Side-chain preferences of a minibinder against a Flavobacterium DinB superfamily protein

The target was a DinB superfamily protein from Flavobacterium, or possibly one domain of it. The site consisted of a helical surface bearing tyrosines, leucines and several charged side chains, together with the adjoining loops.

Target sequence: MTFQAPATTDQLLHEAESIQLYGKLLEQINKDFNLANEPVDFHPSTSPEELKIQLHEKIYRLLQHRYAELLNLLYIIDVPEDNLKQLDGADTAVLAEQIAYLVLRREWMKVWFRAHY

The starting design was an 89-residue minibinder with this sequence: SPQIKRYALRLIEWFAGQAAEKLQKVRERIAAGEYEAAAADLERARRAIRNVQMIYEANKELFTEEERRRIRGTLRRLTRAYDELEAQL

Predicted complex (target, then binder):
Amino acid sequence: MTFQAPATTDQLLHEAESIQLYGKLLEQINKDFNLANEPVDFHPSTSPEELKIQLHEKIYRLLQHRYAELLNLLYIIDVPEDNLKQLDGADTAVLAEQIAYLVLRREWMKVWFRAHY
Amino acid sequence: SPQIKRYALRLIEWFAGQAAEKLQKVRERIAAGEYEAAAADLERARRAIRNVQMIYEANKELFTEEERRRIRGTLRRLTRAYDELEAQL
């Protein structure tokens, strides 16, 4: 089995639900954000749409005044450096959306591999 | 952490390039009489420059003196270009 990164956040969350791993995704996110001292503590009943909105808001707030904490979060989650290419520094809302996707993609990869190996 | 420094330097380089690209687009749009579009691109350049400034200030202790001088020089050039173009709008 080979991991294929979903192209969008919506596709990623749909896939996580379709194979019954969305709950594990929430757990992984909560764990890693807590480890980075940026707790989000998503409830198990958090919908995919709620997750998208709240994760975007969290990242947006870090971008406003807390870049050191943002980069530490990416380090703890282990976002690949090459993924930082093409981030839009000229639109903060777009930037937050893009970073949220990269965070979700990495967290989903961890959940997917744990479930399949 | 060496990786946090690499993140910071990569984002600074990338966002500084985007700022320069947007500023060049502003020049082109002013020359074409497209002042509303030029103002929008100028605001995008401002946001990119601000992101470079914020990343630099948050992480400057991780950089060598040579890296700090280079980044400050880049920021001064971008800011001067921004100010010149803002004055034309």

All structures and binding effects described here were predicted by computer, and none was measured in a laboratory.

The binder met the target with two helices. Helix 1 ran from the target's Leu71 and Tyr75, past Glu81 and Leu84, to the loop containing Leu87 and Gly89. Helix 2 ran from Ala90 in that loop to the target's Tyr67 and Ala68. Each round made one mutation in the best design so far and was compared with that design.

Round 1 tried I55R in helix 2, and the variant ranked far worse than the starting design. The binder's Ile55 had rested against the target's Tyr67. Arginine kept that contact and added a hydrogen bond to the backbone of the target's Leu63, but the binder shifted. Helix 1 picked up some new contacts while losing its packing against the target's Leu71, Asn72 and Leu84, which was probably a poor trade.

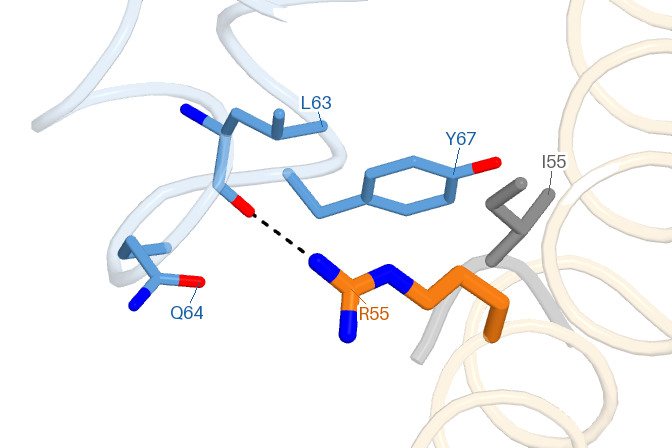
I55R beside the target's Leu63, Gln64 and Tyr67, with the old side chain in gray, the new one in orange and target residues in blue. Dashes in these pictures mark polar contacts in a single prediction; the text counts only contacts that most of the models share.

In round 2, N51G in helix 2 reduced predicted binding. The binder's Asn51 had packed against the target's Tyr67 and hydrogen-bonded both to it and to the backbone of Gly89. Glycine, having no side chain, only grazed the tyrosine, and the binder moved with the same changes along helix 1 as in round 1. A bridge between the target's helix and loop seemed to help seat the binder.

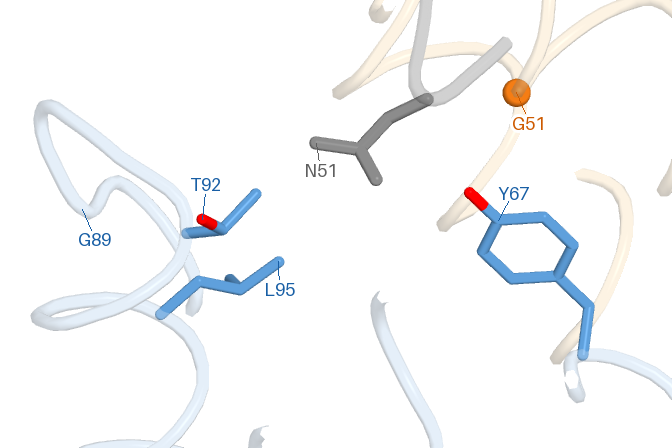
N51G with the target's Tyr67, Gly89, Thr92 and Leu95.

Round 3 put L11K into helix 1, and the result was predicted to bind far more weakly. The binder's Leu11 had made a hydrophobic contact with the target's Leu84. The lysine variant could not be placed reliably on the target, so its contacts were unknown, though pushing a charge against a leucine would plausibly be costly.

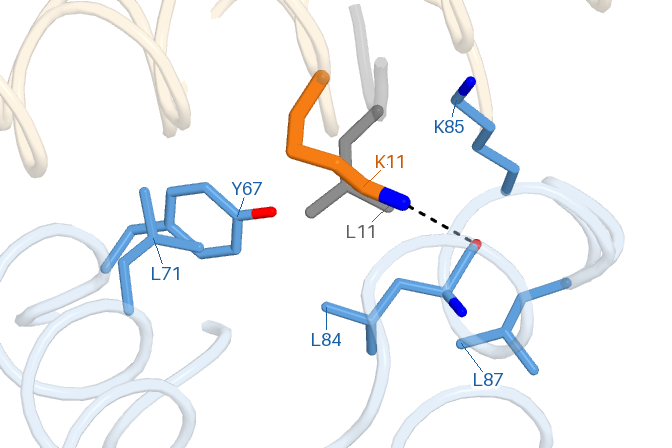
L11K near the target's Leu71, Leu84 and Leu87.

With I4T in round 4, the design ranked far worse. Near the start of helix 1, the binder's Ile4 had nestled against the target's Leu71, Asn72 and Tyr75. No trustworthy complex emerged with threonine, which is smaller and more polar and may have covered this largely nonpolar patch poorly.

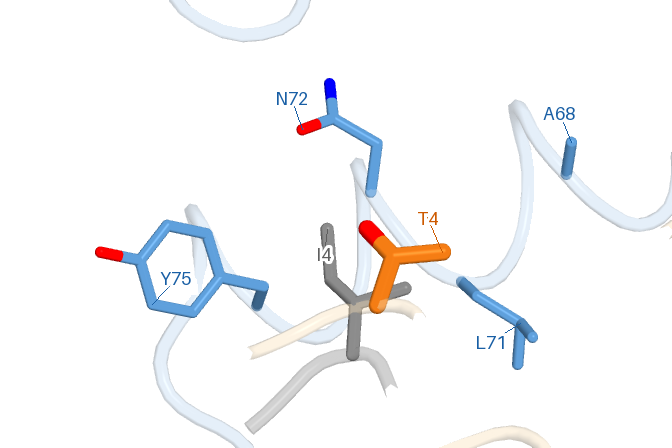
I4T facing the target's Ala68, Leu71, Asn72 and Tyr75.

Round 5 tested A58Q in helix 2, and predicted binding was greatly reduced. The methyl group of the binder's Ala58 had fitted against the target's Tyr67 and Ala68. Glutamine hydrogen-bonded to the backbone of both but packed only against Tyr67, and helix 1 lost packing with the target's Leu71, Asn72 and Leu84. The longer side chain apparently disturbed the wider fit more than its hydrogen bonds could repay.

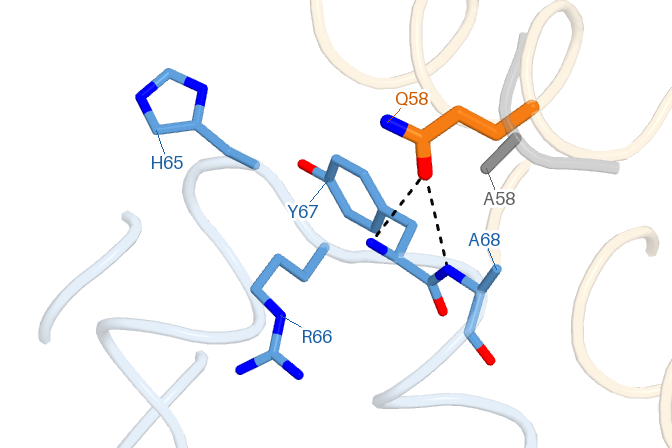
A58Q alongside the target's His65, Arg66, Tyr67 and Ala68.

The round 6 variant, L11I, was predicted to bind far worse. It gave no dependable model to show what became of the helix 1 contact with the target's Leu84. Isoleucine matches leucine in size and is similarly hydrophobic, but branches closer to the backbone. Together with the lysine result, this suggested that the position needed leucine's shape as well as its nonpolar character.

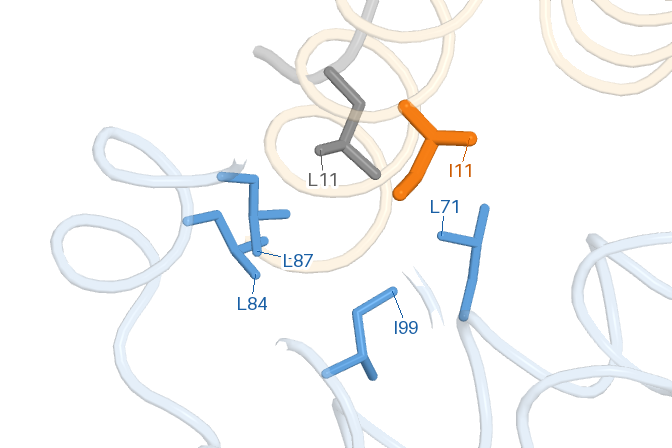
L11I with the target's Leu71, Leu84, Leu87 and Ile99.

Round 7 tried N51H in helix 2, and the variant was predicted to bind more tightly. Histidine gave up asparagine's hydrogen bond to the backbone of the target's Gly89, kept the one to Tyr67 and added one to Thr92. Its ring also packed against the target's Gly89, Thr92 and Leu95 as well as Tyr67, so it probably filled the space better while still satisfying polar neighbours. This became the best design so far, and His51 was carried forward.

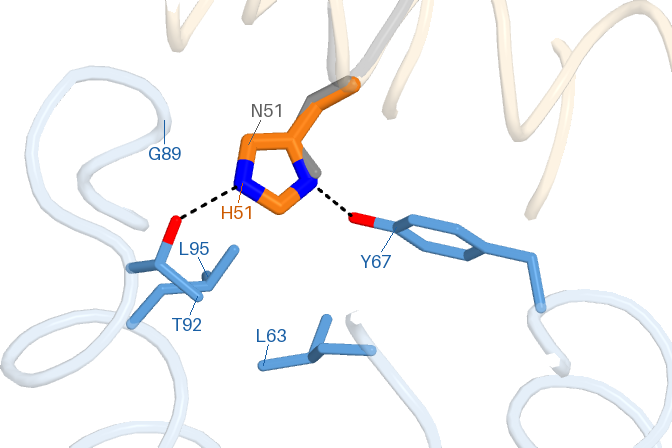
N51H among the target's Tyr67, Gly89, Thr92 and Leu95.

In round 8, A48K in helix 2 ranked far worse than the His51 design. The backbone of the binder's Ala48 had hydrogen-bonded directly to the backbone of the target's Gly89. Lysine lost that bond, although it formed a salt bridge with the target's Asp88 and lay against Gly89 and Ala90, while the binder's Arg47 gained a bond to the Ala90 backbone. A small residue likely allowed a close approach to the loop that was worth more than these additions.

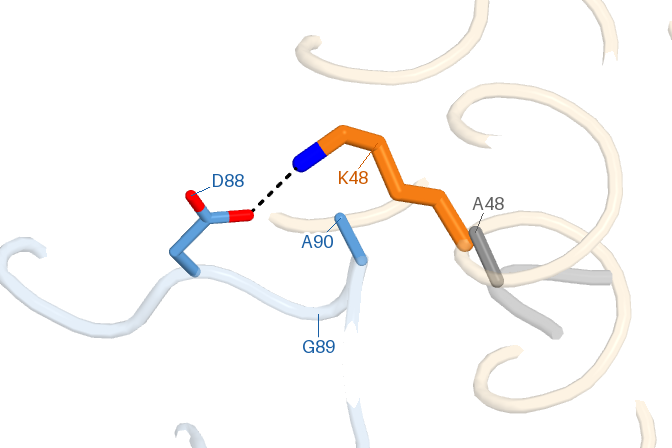
A48K next to the target's Asp88, Gly89 and Ala90.

Round 9 introduced I4F in helix 1, and predicted binding was sharply reduced. Isoleucine's packing against the target's Leu71, Asn72 and Tyr75 gave way to a complex too uncertain to interpret. With both a small polar residue and a large aromatic one faring badly, the patch appeared to suit a medium-sized aliphatic side chain.

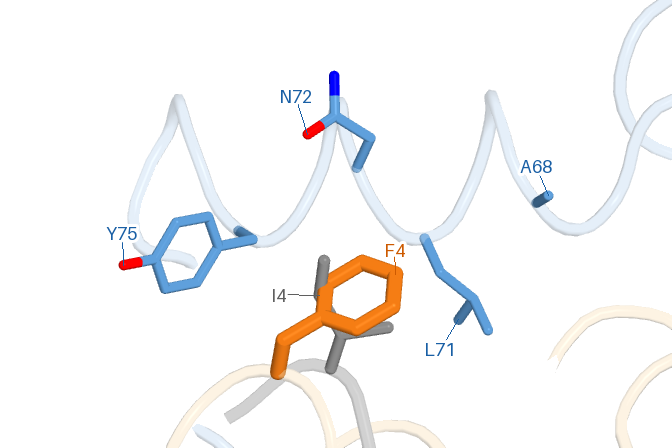
I4F facing the target's Ala68, Leu71, Asn72 and Tyr75.

Q18N, made in helix 1 in round 10, ranked far worse. The binder's Gln18 had hydrogen-bonded to the target's backbone at Leu87 and Gly89. Asparagine carries the same amide on a chain one carbon shorter and may have struggled to reach both, but the binder's placement was too doubtful to confirm this.

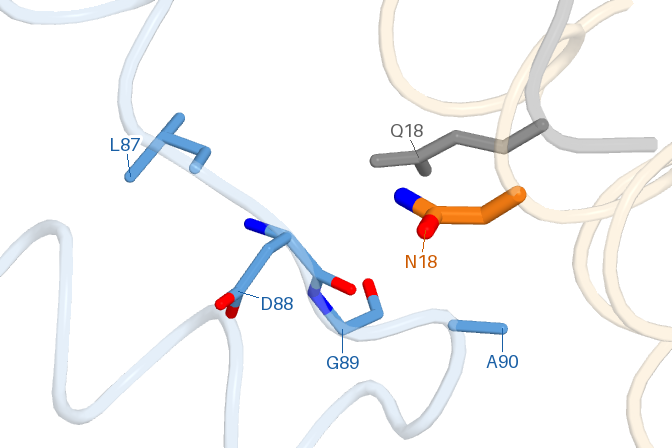
Q18N by the target's Leu87, Asp88, Gly89 and Ala90.

In round 11, Q3V at the start of helix 1 gave a design predicted to bind far more weakly. In the best design so far, the binder's Gln3 lay against the target's Tyr75 and Glu81 and hydrogen-bonded to the latter. Valine retained only the tyrosine contact, presumably because it lacked both the reach and the polar tip of glutamine.

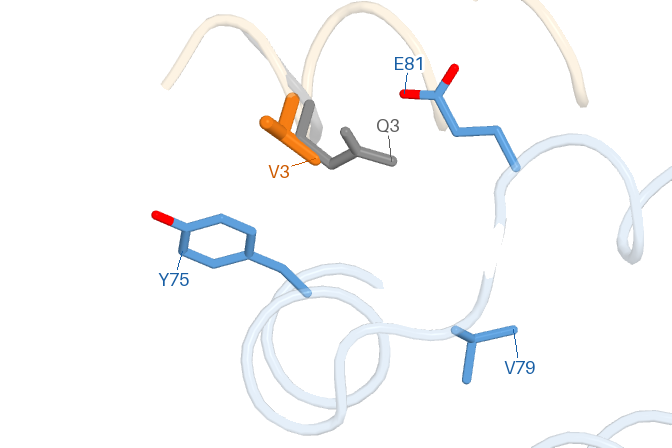
Q3V with the target's Tyr75, Val79 and Glu81.

Round 12 tested W14V in helix 1, and predicted binding improved. The binder's Trp14 had touched the target's Lys85 and Gln86 and hydrogen-bonded to the backbone of Leu87, whereas valine touched only Lys85. The binder's Arg10 gained packing against the target's Glu81 and Lys85, and its Gln3 lost the hydrogen bond to Glu81. Removing the bulky ring may have let the helix settle, but the contacts did not clearly explain the gain. The design with Val14 and His51 became the best design so far.

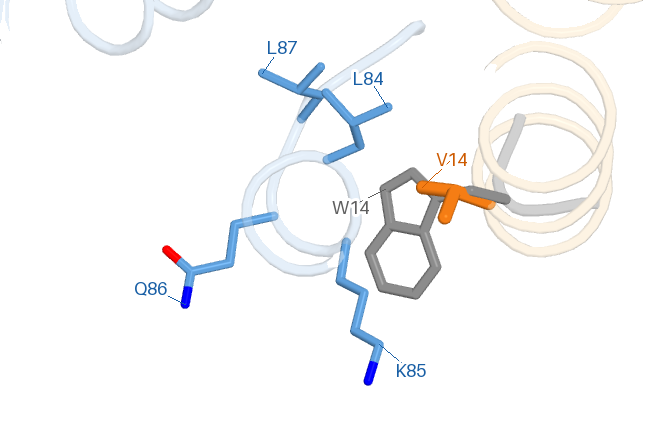
W14V alongside the target's Leu84, Lys85, Gln86 and Leu87.

Round 13 made H51F in helix 2 of that design, and it ranked far worse. Phenylalanine met the same target residues as histidine but could not hydrogen-bond to Tyr67 or Thr92. The backbone bond between the binder's Ala48 and the target's Gly89 also disappeared, though the binder's Arg47 gained one to the target's Ala90 backbone. Like the glycine result, this pointed to a need for hydrogen bonding at this position, which a ring alone could not meet.

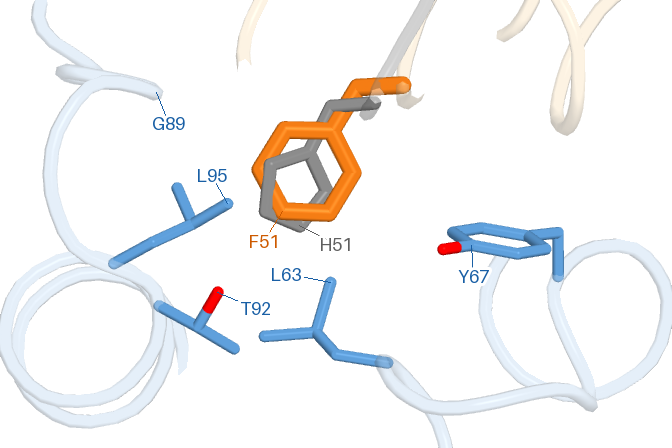
H51F among the target's Tyr67, Gly89, Thr92 and Leu95.

In round 14, H51N left predicted binding essentially unchanged. The restored asparagine hydrogen-bonded to the target's Tyr67 and the Gly89 backbone, giving up histidine's contacts with Thr92 and Leu95. Histidine's advantage in round 7 therefore did not reappear with Val14 in the binder, and the contacts did not show why. Either polar residue seemed able to serve as the bridge, and His51 was kept.

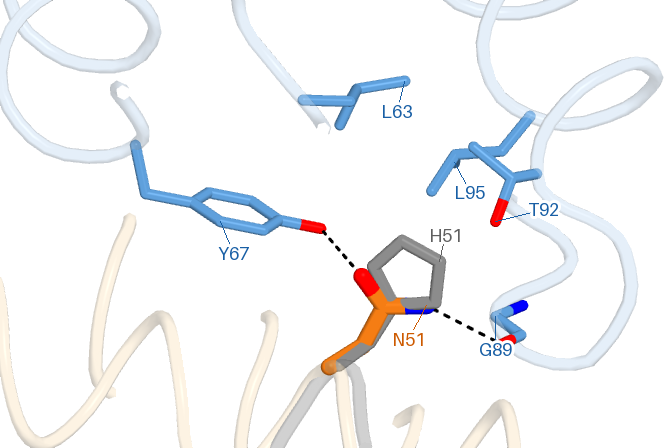
H51N with the target's Tyr67, Gly89, Thr92 and Leu95.

The round 15 variant, Q3N in helix 1, was predicted to bind worse. Asparagine leaned on the target's Tyr75 as glutamine had, but the binder's Tyr7, one turn along, lost its hydrogen bond to the backbone of the target's Leu74. Since valine had also done poorly, glutamine's length may have helped position this end of the helix.

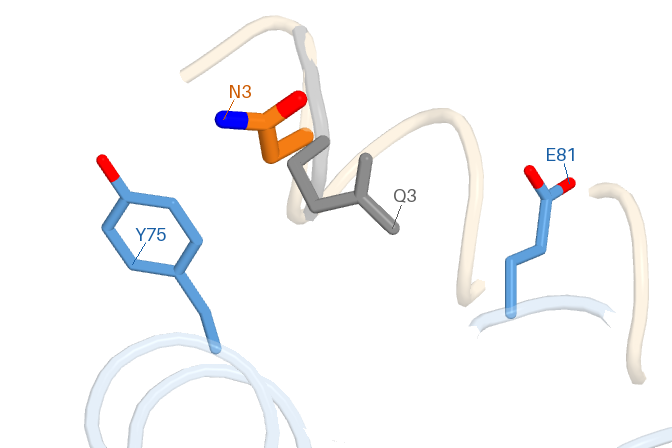
Q3N near the target's Tyr75 and Glu81.

Round 16 tried R47K in helix 2, which ranked about the same. Both side chains rested against the target's Ala90, and both are long and positively charged, so this contact appeared to need nothing unique to arginine. The binder kept Arg47.

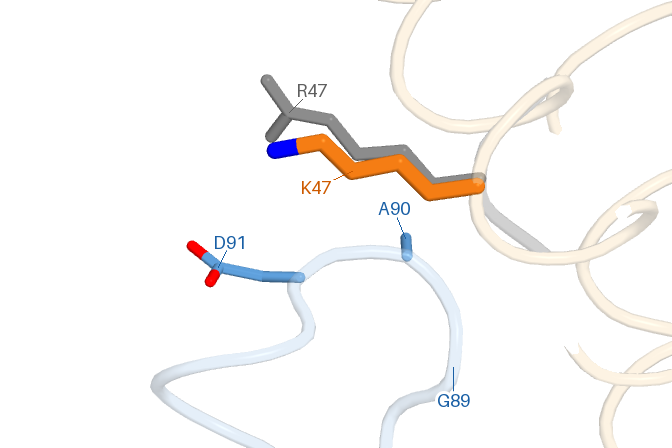
R47K beside the target's Gly89, Ala90 and Asp91.

With F15N in round 17, predicted binding was greatly reduced. From helix 1, the binder's Phe15 had pressed against the target's Leu87, Gly89 and Leu95. Asparagine exchanged all of this for a hydrogen bond to the target's Tyr67. The binder's Arg10 also traded its salt bridge with the target's Glu81 for contacts with Leu84. Losing the ring's hydrophobic cover over the leucines was the likeliest cause.

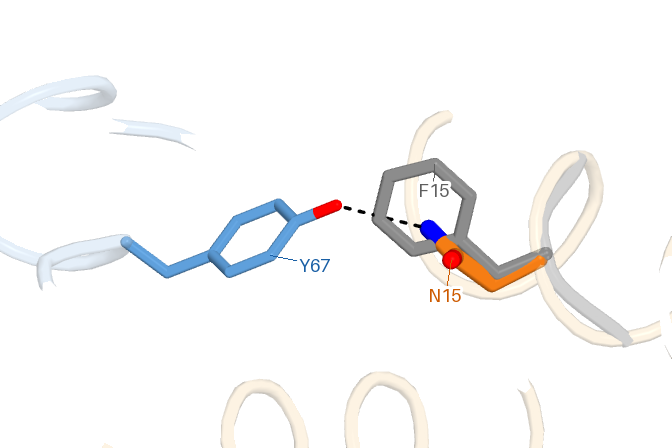
F15N and the target's Tyr67, with the old binder laid onto the new pose.

Round 18 introduced Y7N in helix 1, and the design was predicted to bind far more weakly. The binder's Tyr7 had sat among the target's Leu71, Leu74, Tyr75, Glu81 and Leu84 while hydrogen-bonding to the backbone of Leu74 and Val79. Asparagine kept only the Leu84 contact. It was probably too short either to fill the pocket or to reach the backbone groups available to tyrosine's hydroxyl.

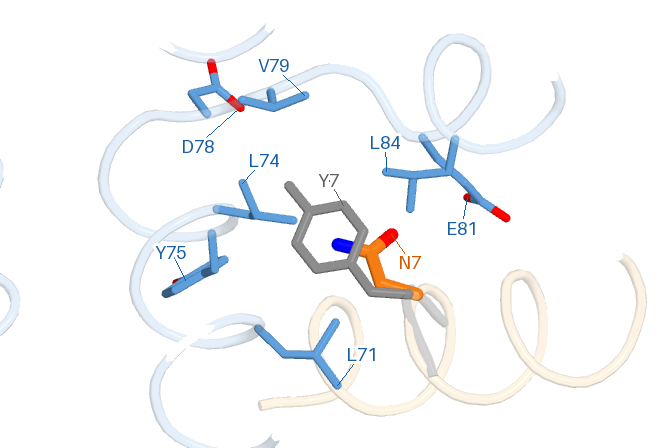
Y7N among the target's Leu71, Leu74, Tyr75, Val79, Glu81 and Leu84.

Round 19 repeated Q18N, now with Val14 in the binder, and predicted binding was about unchanged. Asparagine lost glutamine's bond to the backbone of the target's Leu87, kept the one to Gly89 and packed against Asp88. The binder's Phe15 and Lys22 gained contacts with the same loop, while its Ile4 lost the target's Asn72. Only W14V separated this variant from that of round 10, so the smaller neighbour may have let the shorter amide reach the loop. Gln18 was retained.

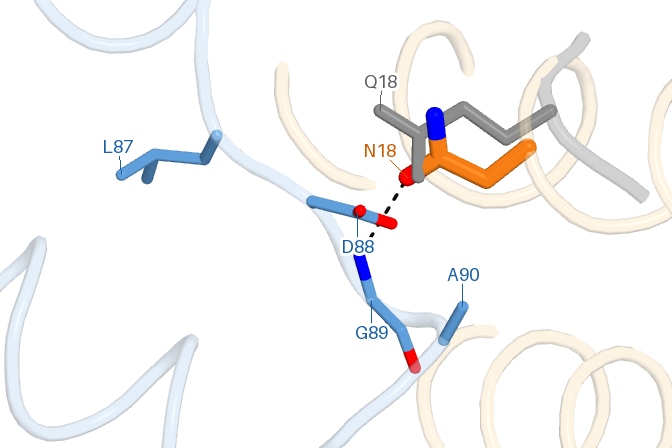
Q18N with the target's Leu87, Asp88, Gly89 and Ala90.

The best design overall was the one from round 12, carrying N51H and W14V. It ranked far better than the starting design, and its interface was predicted with confidence.

Final sequence: SPQIKRYALRLIEVFAGQAAEKLQKVRERIAAGEYEAAAADLERARRAIRHVQMIYEANKELFTEEERRRIRGTLRRLTRAYDELEAQL

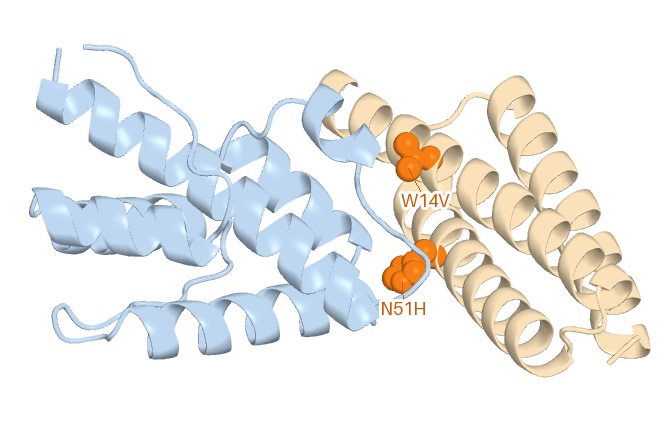
The whole final complex, with the target in pale blue, the binder in pale orange and the side chains that differ from the start as orange spheres.

On the binder's helix 1, the predictions favored a closely fitted hydrophobic face. That meant Ile4 against the target's Leu71 and Tyr75, Leu11 against its Leu84, and Phe15 over its Leu87 and Leu95, with the binder's Tyr7 supplying both a ring and hydrogen bonds to the target's backbone. Around this core, they preferred the long amide of glutamine at position 3 and valine over tryptophan at 14. At position 18 they favored an amide able to reach the target's loop, with asparagine tolerated only alongside Val14.

On helix 2, they favored a hydrogen-bonding side chain at position 51 to link the target's Tyr67 with its Thr92 or Gly89. Histidine served, and asparagine did about as well once Val14 was present. Alanine was preferred at the close approaches at 48 and 58 and isoleucine at 55, while 47 accepted arginine or lysine. The changes to avoid, as predicted, were shrinking, reshaping or charging the hydrophobic core, removing the polar group at 51, and putting long side chains in place of those alanines, even when they offered a new hydrogen bond or salt bridge.